An arginine sat on a loop of the target, a bacterial Trm112 family protein, holding a positive charge beside a run of oily side chains. The binder facing that surface was a nanobody. Every structure and binding effect I describe came from computation, not measurement.

The target sequence: MGNQAPISEDLLNILRCPVGVHDKTKGDDPGRLRLVNNLWLVCDDSGYKYPIRDGIPVLLPEEGQKWKDVPESELPSVLPPESN

The starting nanobody, our first incumbent: QWQLVESGGGLVQAGGSLRLSCTASGFTIINKLLGWYRQTAGNEREWVAFIDEYGRTAYADSVKGRFTISRDNAKNTVYLQMNSLKPEDTAVYYCAAFDLYSRRAREYWGQGTPVTVSS

Predicted starting complex, target first:
Amino acid sequence: MGNQAPISEDLLNILRCPVGVHDKTKGDDPGRLRLVNNLWLVCDDSGYKYPIRDGIPVLLPEEGQKWKDVPESELPSVLPPESN
Amino acid sequence: QWQLVESGGGLVQAGGSLRLSCTASGFTIINKLLGWYRQTAGNEREWVAFIDEYGRTAYADSVKGRFTISRDNAKNTVYLQMNSLKPEDTAVYYCAAFDLYSRRAREYWGQGTPVTVSS
């Protein structure tokens, strides 16, 4: 209760990267996501990164691929506007 | 054009059970994150349970072990089985669906079904 945190820990623990989840070479439970700066979900198995917009993760593979080559330390601390 | 419709609410004695249903029309639940929320008068709506497209579930601490969320994609329906009900479970229950695979981050909400648990 209380905060409009973008994702509860319980929800974070069940969400999976739509790309990384299928990669069985990465262990028993591939595609796990880490919350970074309360703004990004990062999949270490795929390298894909997904923004959280208005409290809702954008788990679109196209979006994740866009940020794959951006190191985690260089992810924007303020989300850019959605393109039209 | 789209709709989520809850059913199964009502009055029940403490310790009893209810099963809520929520059926979608105008869109498919298959690739959606589904959830149940509840709201008491004068309070913000709180989450109760989630089930993702892979069948993984999460529950609020206050309902763990008593409530079970499930989905039936063929019927386009999400369920909440509520056992061992307590008076503090009294609320209007809302189902929700979230499209996590869209740039617009679309949310779908039902109109709510009231649940009253009497002591």

## Variant 1: L100D

L100D, in the binder's CDR3 loop, was predicted to bind less tightly than the incumbent. An oily side chain became a charged one, but neither design could be placed reliably on the target, so contacts offered no explanation.

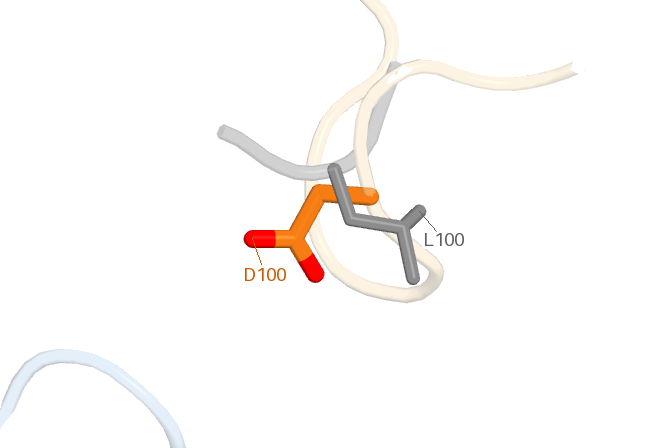
L100D, with the old binder laid onto the new pose, the old side chain gray and the new orange; target residues, otherwise blue, were too distant to draw. The close-ups each come from a single predicted structure, whose polar contacts are dashed; the text follows the consensus of the predictions, so the two can differ.

## Variant 2: Y101M

With Y101M included, the binder was expected to underperform the incumbent. This CDR3 swap traded an aromatic ring and its hydroxyl for a flexible chain, and the pose stayed uncertain.

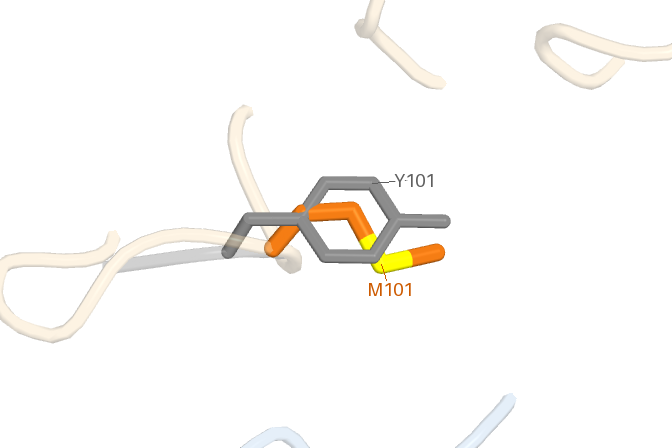
Y101M, with the old binder laid onto the new pose and no target residue in range.

## Variant 3: R56Y

For R56Y, the prediction read: likely looser than the incumbent. CDR2 gave up a positive charge for a ring, with no dependable pose to interpret.

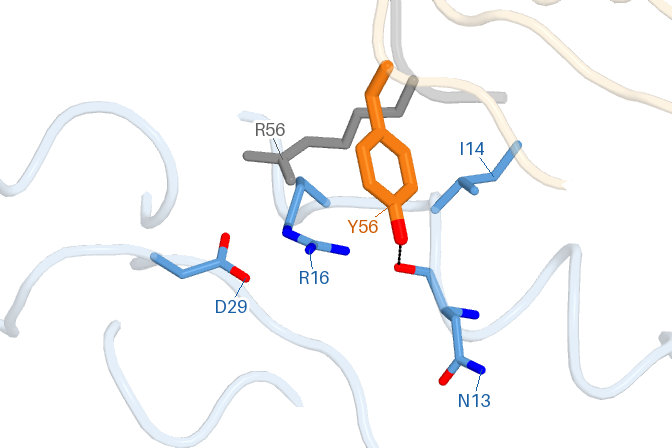
R56Y beside target N13, I14, R16 and D29.

## Variant 4: L33V, Y54F, Y101V, R104P

As I saw it, L33V, Y54F, Y101V and R104P together were a predicted loss for binding. They spanned all three binding loops, and no single swap could take the blame.

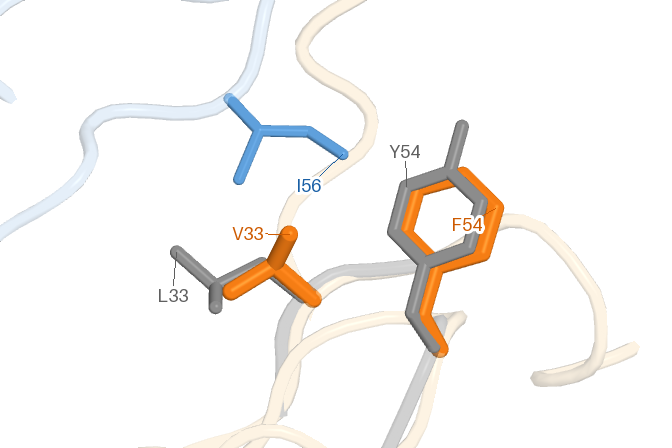
L33V and Y54F near target I56, with the old binder laid onto the new pose.

## Variant 5: A58S, L100P, Y101F, R103F

The variant combining A58S, L100P, Y101F and R103F was predicted to bind less tightly. CDR2 gained a hydroxyl, while CDR3 took a proline and lost a charge. Its placement remained unresolved.

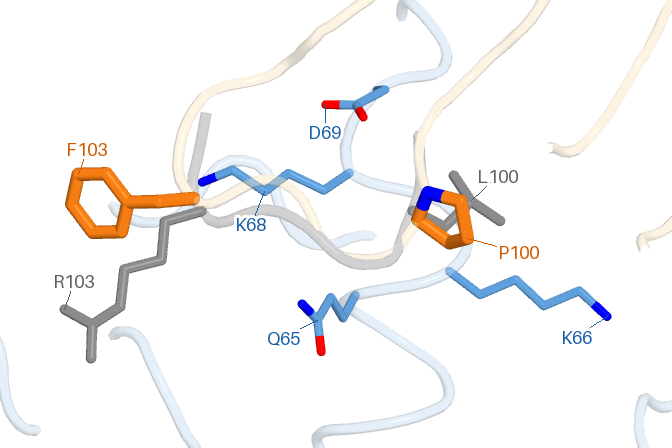
L100P and R103F near target Q65, K66, K68 and D69, with the old binder laid onto the new pose.

## Variant 6: L33W

Carrying L33W, the binder was expected to trail the incumbent. Extra bulk in CDR1 did not settle the pose.

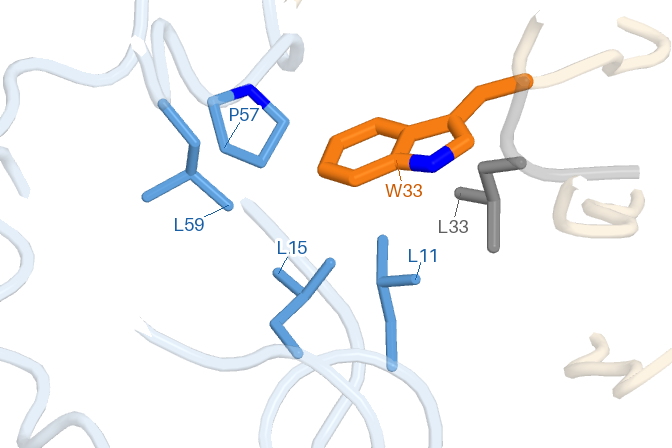
L33W beside target L11, L15, P57 and L59.

## Variant 7: Y101L

The computed verdict on Y101L: probably looser. Like methionine, leucine removed this CDR3 ring, and again there were no trustworthy contacts.

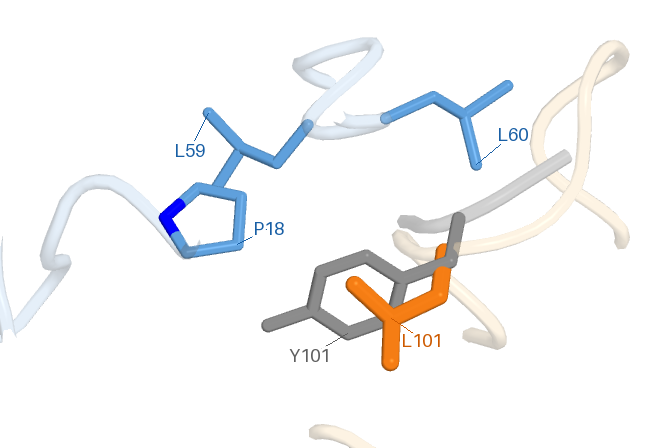
Y101L beside target P18, L59 and L60.

## Variant 8: R103Y

I read R103Y as a modelled loss for binding. It removed a CDR3 charge without producing a reliable pose, and the starting design remained the incumbent.

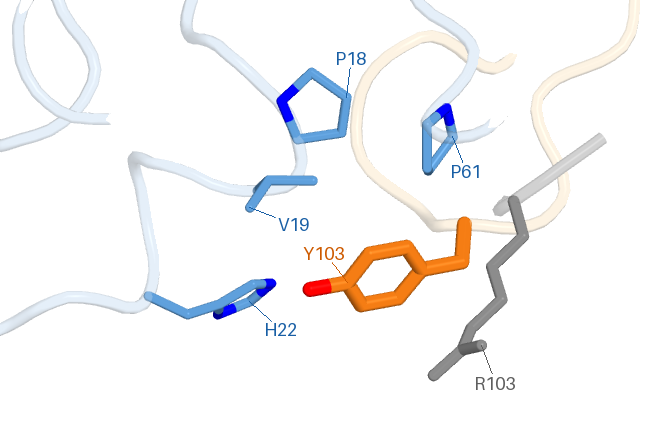
R103Y near target P18, V19, H22 and P61, with the old binder laid onto the new pose.

## Variant 9: D52S

The D52S variant was predicted to bind far more tightly, and became the incumbent. The nanobody now had a credible pose, with S52 in CDR2 just grazing target I14. So light a contact suggested that the benefit lay in what was removed: aspartate is costly to strip of water beside an oily residue, whereas serine is small and neutral.

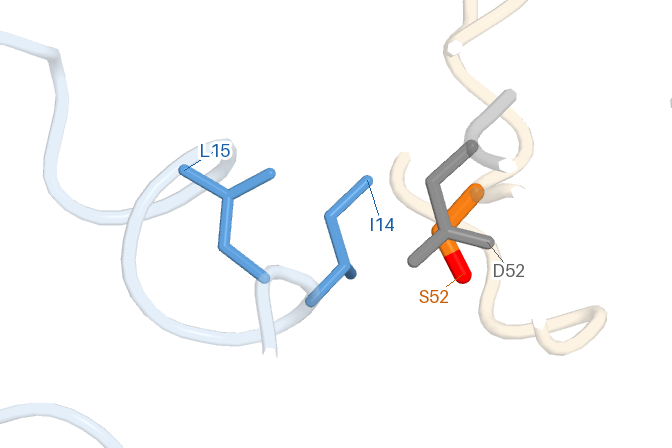
D52S beside target I14 and L15.

## Variant 10: R106E

With R106E, the binder was expected to track the incumbent closely, and the swap was dropped. Neither side chain at this CDR3 position held a lasting contact with the target, which probably explained why reversing the charge mattered little. Binder R103 gained a salt bridge to target E62, to no evident benefit.

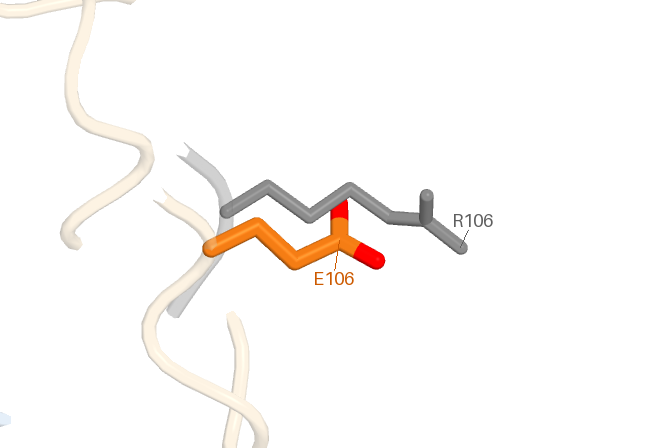
R106E, with no target residue near enough to draw.

## Variant 11: Y101H

For Y101H, the prediction read: likely tighter, so it was carried forward. The CDR3 tyrosine had rested against target P18 and L59. Histidine gave up P18, kept L59 and added a hydrogen bond to its backbone. The bridge from binder R103 to target E62 also appeared, but it had not helped the previous variant, making the hydrogen bond the likelier cause. None of the earlier replacement side chains at 101 could have donated one.

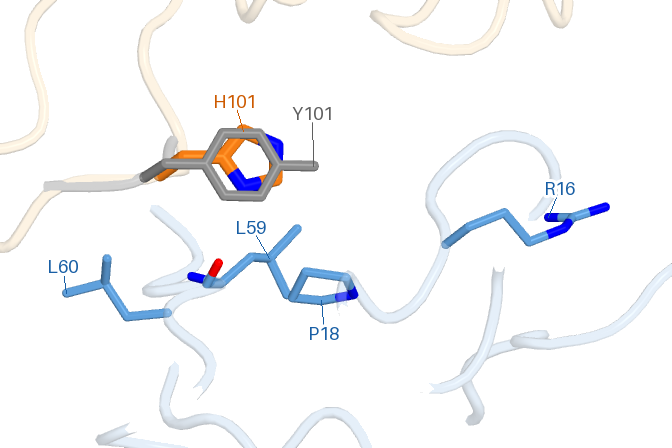
Y101H beside target R16, P18, L59 and L60.

## Variant 12: Y54L

To my eye, Y54L was a non-event for predicted binding, and the incumbent stayed. The CDR2 tyrosine had leaned on target R16 and V21, while leucine reached only R16. Apparently the ring and its extra contact were dispensable.

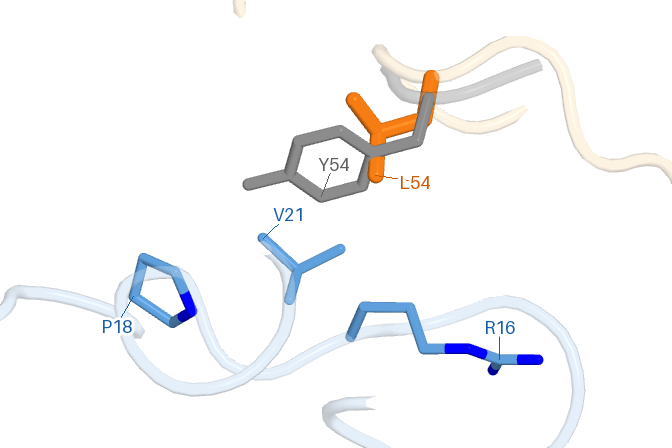
Y54L beside target R16, P18 and V21.

## Variant 13: K32A, L34I, Y54L, E107R

The variant with K32A, L34I, Y54L and E107R was predicted to bind far more tightly, and all four swaps entered the incumbent. CDR1 positions 32 and 34 had no persistent target contact before or after, and L54 only brushed target R16 and V21, where tyrosine had packed.

In CDR3, E107 had skimmed target I56. Arginine packed against it, formed a salt bridge with target D54 and hydrogen-bonded to that residue's backbone. Binder F98, L100 and H101 gained packing against target I56, P57 and L60, respectively, although H101 lost its hydrogen bond and binder A105 left I56. Turning a negative charge positive near an aspartate seemed the clearest explanation, but E107R was never tried alone.

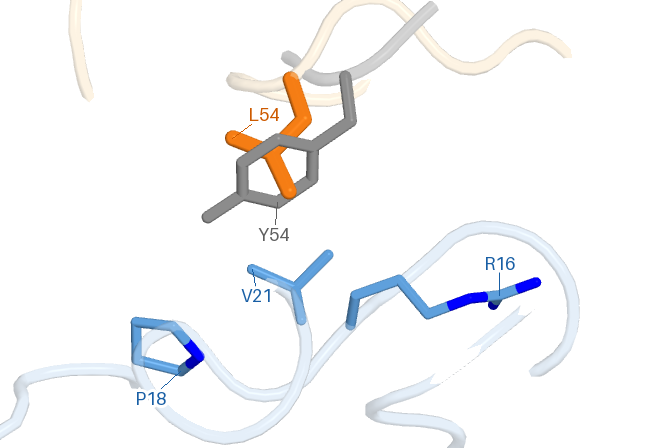
Y54L, one of this variant's swaps, beside target R16, P18 and V21.

## Variant 14: L54V, T57P, F98D, R104Y

With L54V, T57P, F98D and R104Y included, the binder was expected to fall far short of the incumbent. In CDR2, V54 lost leucine's faint contacts, P57 grazed target I14 as threonine had, and F50 came away from I14. In CDR3, Y104 kept the contact with target E82 and added S83, while D98 put a charge against target I56, where phenylalanine had been. Binder R107 lost both bonds to target D54. I suspected the aspartate, though the swaps could not be separated.

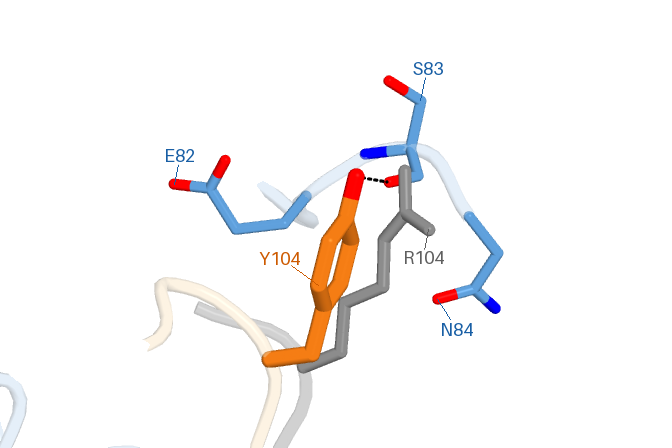
R104Y beside target E82, S83 and N84.

## Variant 15: R104H

The computed verdict on R104H: likely on par with the incumbent, which stayed. Both side chains lay against target E82, so this CDR3 contact seemed not to need arginine. New contacts from binder Y37 and F98 to target M1, and from binder A105 to target D54, brought no clear advantage.

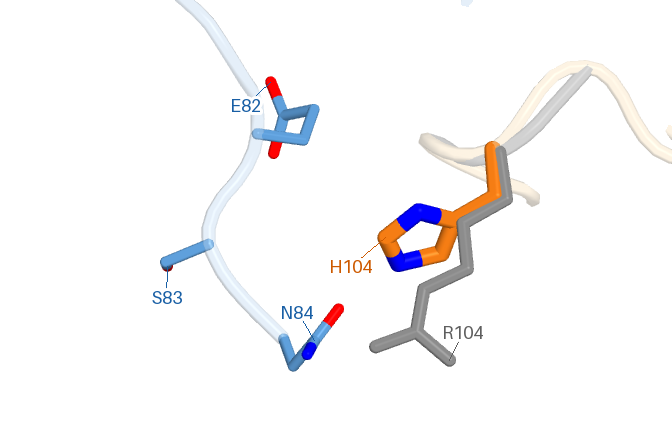
R104H beside target E82, S83 and N84.

## Variant 16: S52D, R56K, T57S, D99N

I took S52D, R56K, T57S and D99N together as a large loss for predicted binding. The pose became unreliable again. Binder R56 had packed against target I14 and R16 and bridged to D29, despite R16's nearby like charge; the other three positions had made only glancing contacts. Restoring aspartate at 52 fitted the earlier lesson, but the other swaps may have contributed.

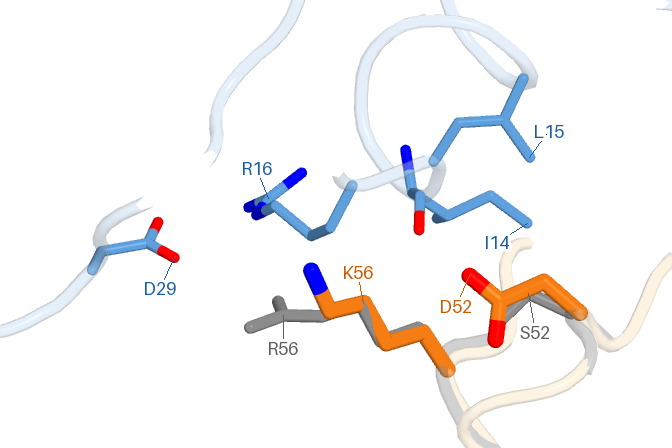
R56K and S52D near target I14, L15, R16 and D29, with the variant laid onto the earlier design's pose.

## Variant 17: F98H

The F98H variant was predicted to bind far less tightly than the incumbent. This CDR3 position still lay against target I56, and binder A105 gained contact with target D54, but binder R107 lost its salt bridge there. Both polar replacements at 98 had now coincided with that loss. I inferred that phenylalanine suited the oily isoleucine and helped hold the arginine in place.

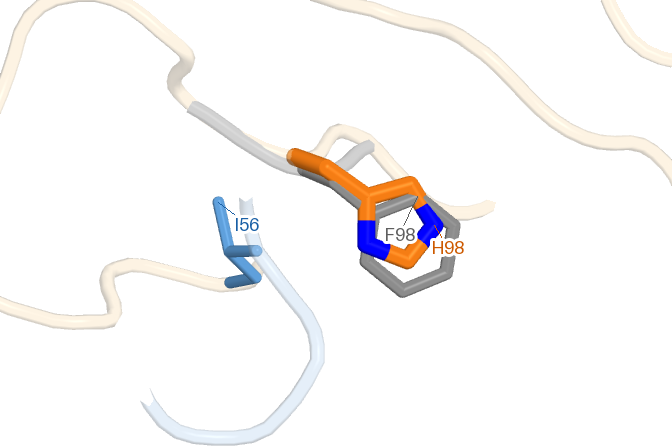
F98H beside target I56.

## What the target wanted

The best design was variant 13, carrying K32A, L34I, D52S, Y54L, Y101H and E107R. Its interface was confidently modelled, and its predicted binding far exceeded that of the start.

Its sequence: QWQLVESGGGLVQAGGSLRLSCTASGFTIINALIGWYRQTAGNEREWVAFISELGRTAYADSVKGRFTISRDNAKNTVYLQMNSLKPEDTAVYYCAAFDLHSRRARRYWGQGTPVTVSS

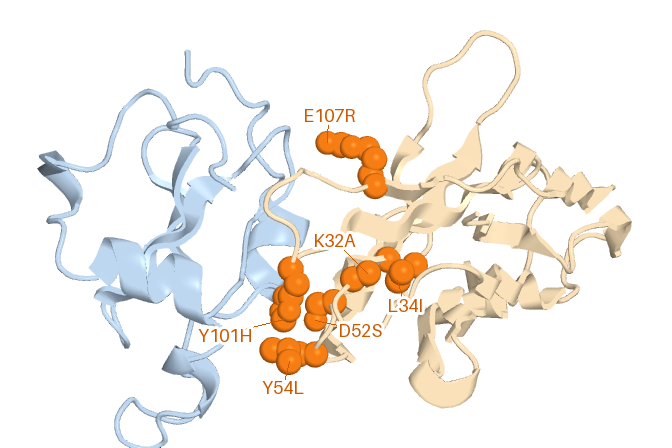
The whole final complex, target pale blue and binder pale orange, with side chains that differ from the start as orange spheres.

The predictions favored hydrophobic cover over two patches. On the target's helix, binder L33, F50 and A58 covered L11 and I14, with framework W47 against target D10 and a small, neutral residue at binder position 52. Along the target's loop from I56 to L60, they favored a nonpolar ring at binder 98 and histidine at 101, while binder L100 packed against target P57 and L59 and paired backbones with L59.

Around those patches, binder arginines met target acids: R56 with D29, R103 with E63, and R107 with D54. Binder positions 54, 104 and 106 each tolerated a swap. Above all, the predictions favored keeping aspartate out of position 52 and polar side chains out of position 98, both of which faced a target isoleucine.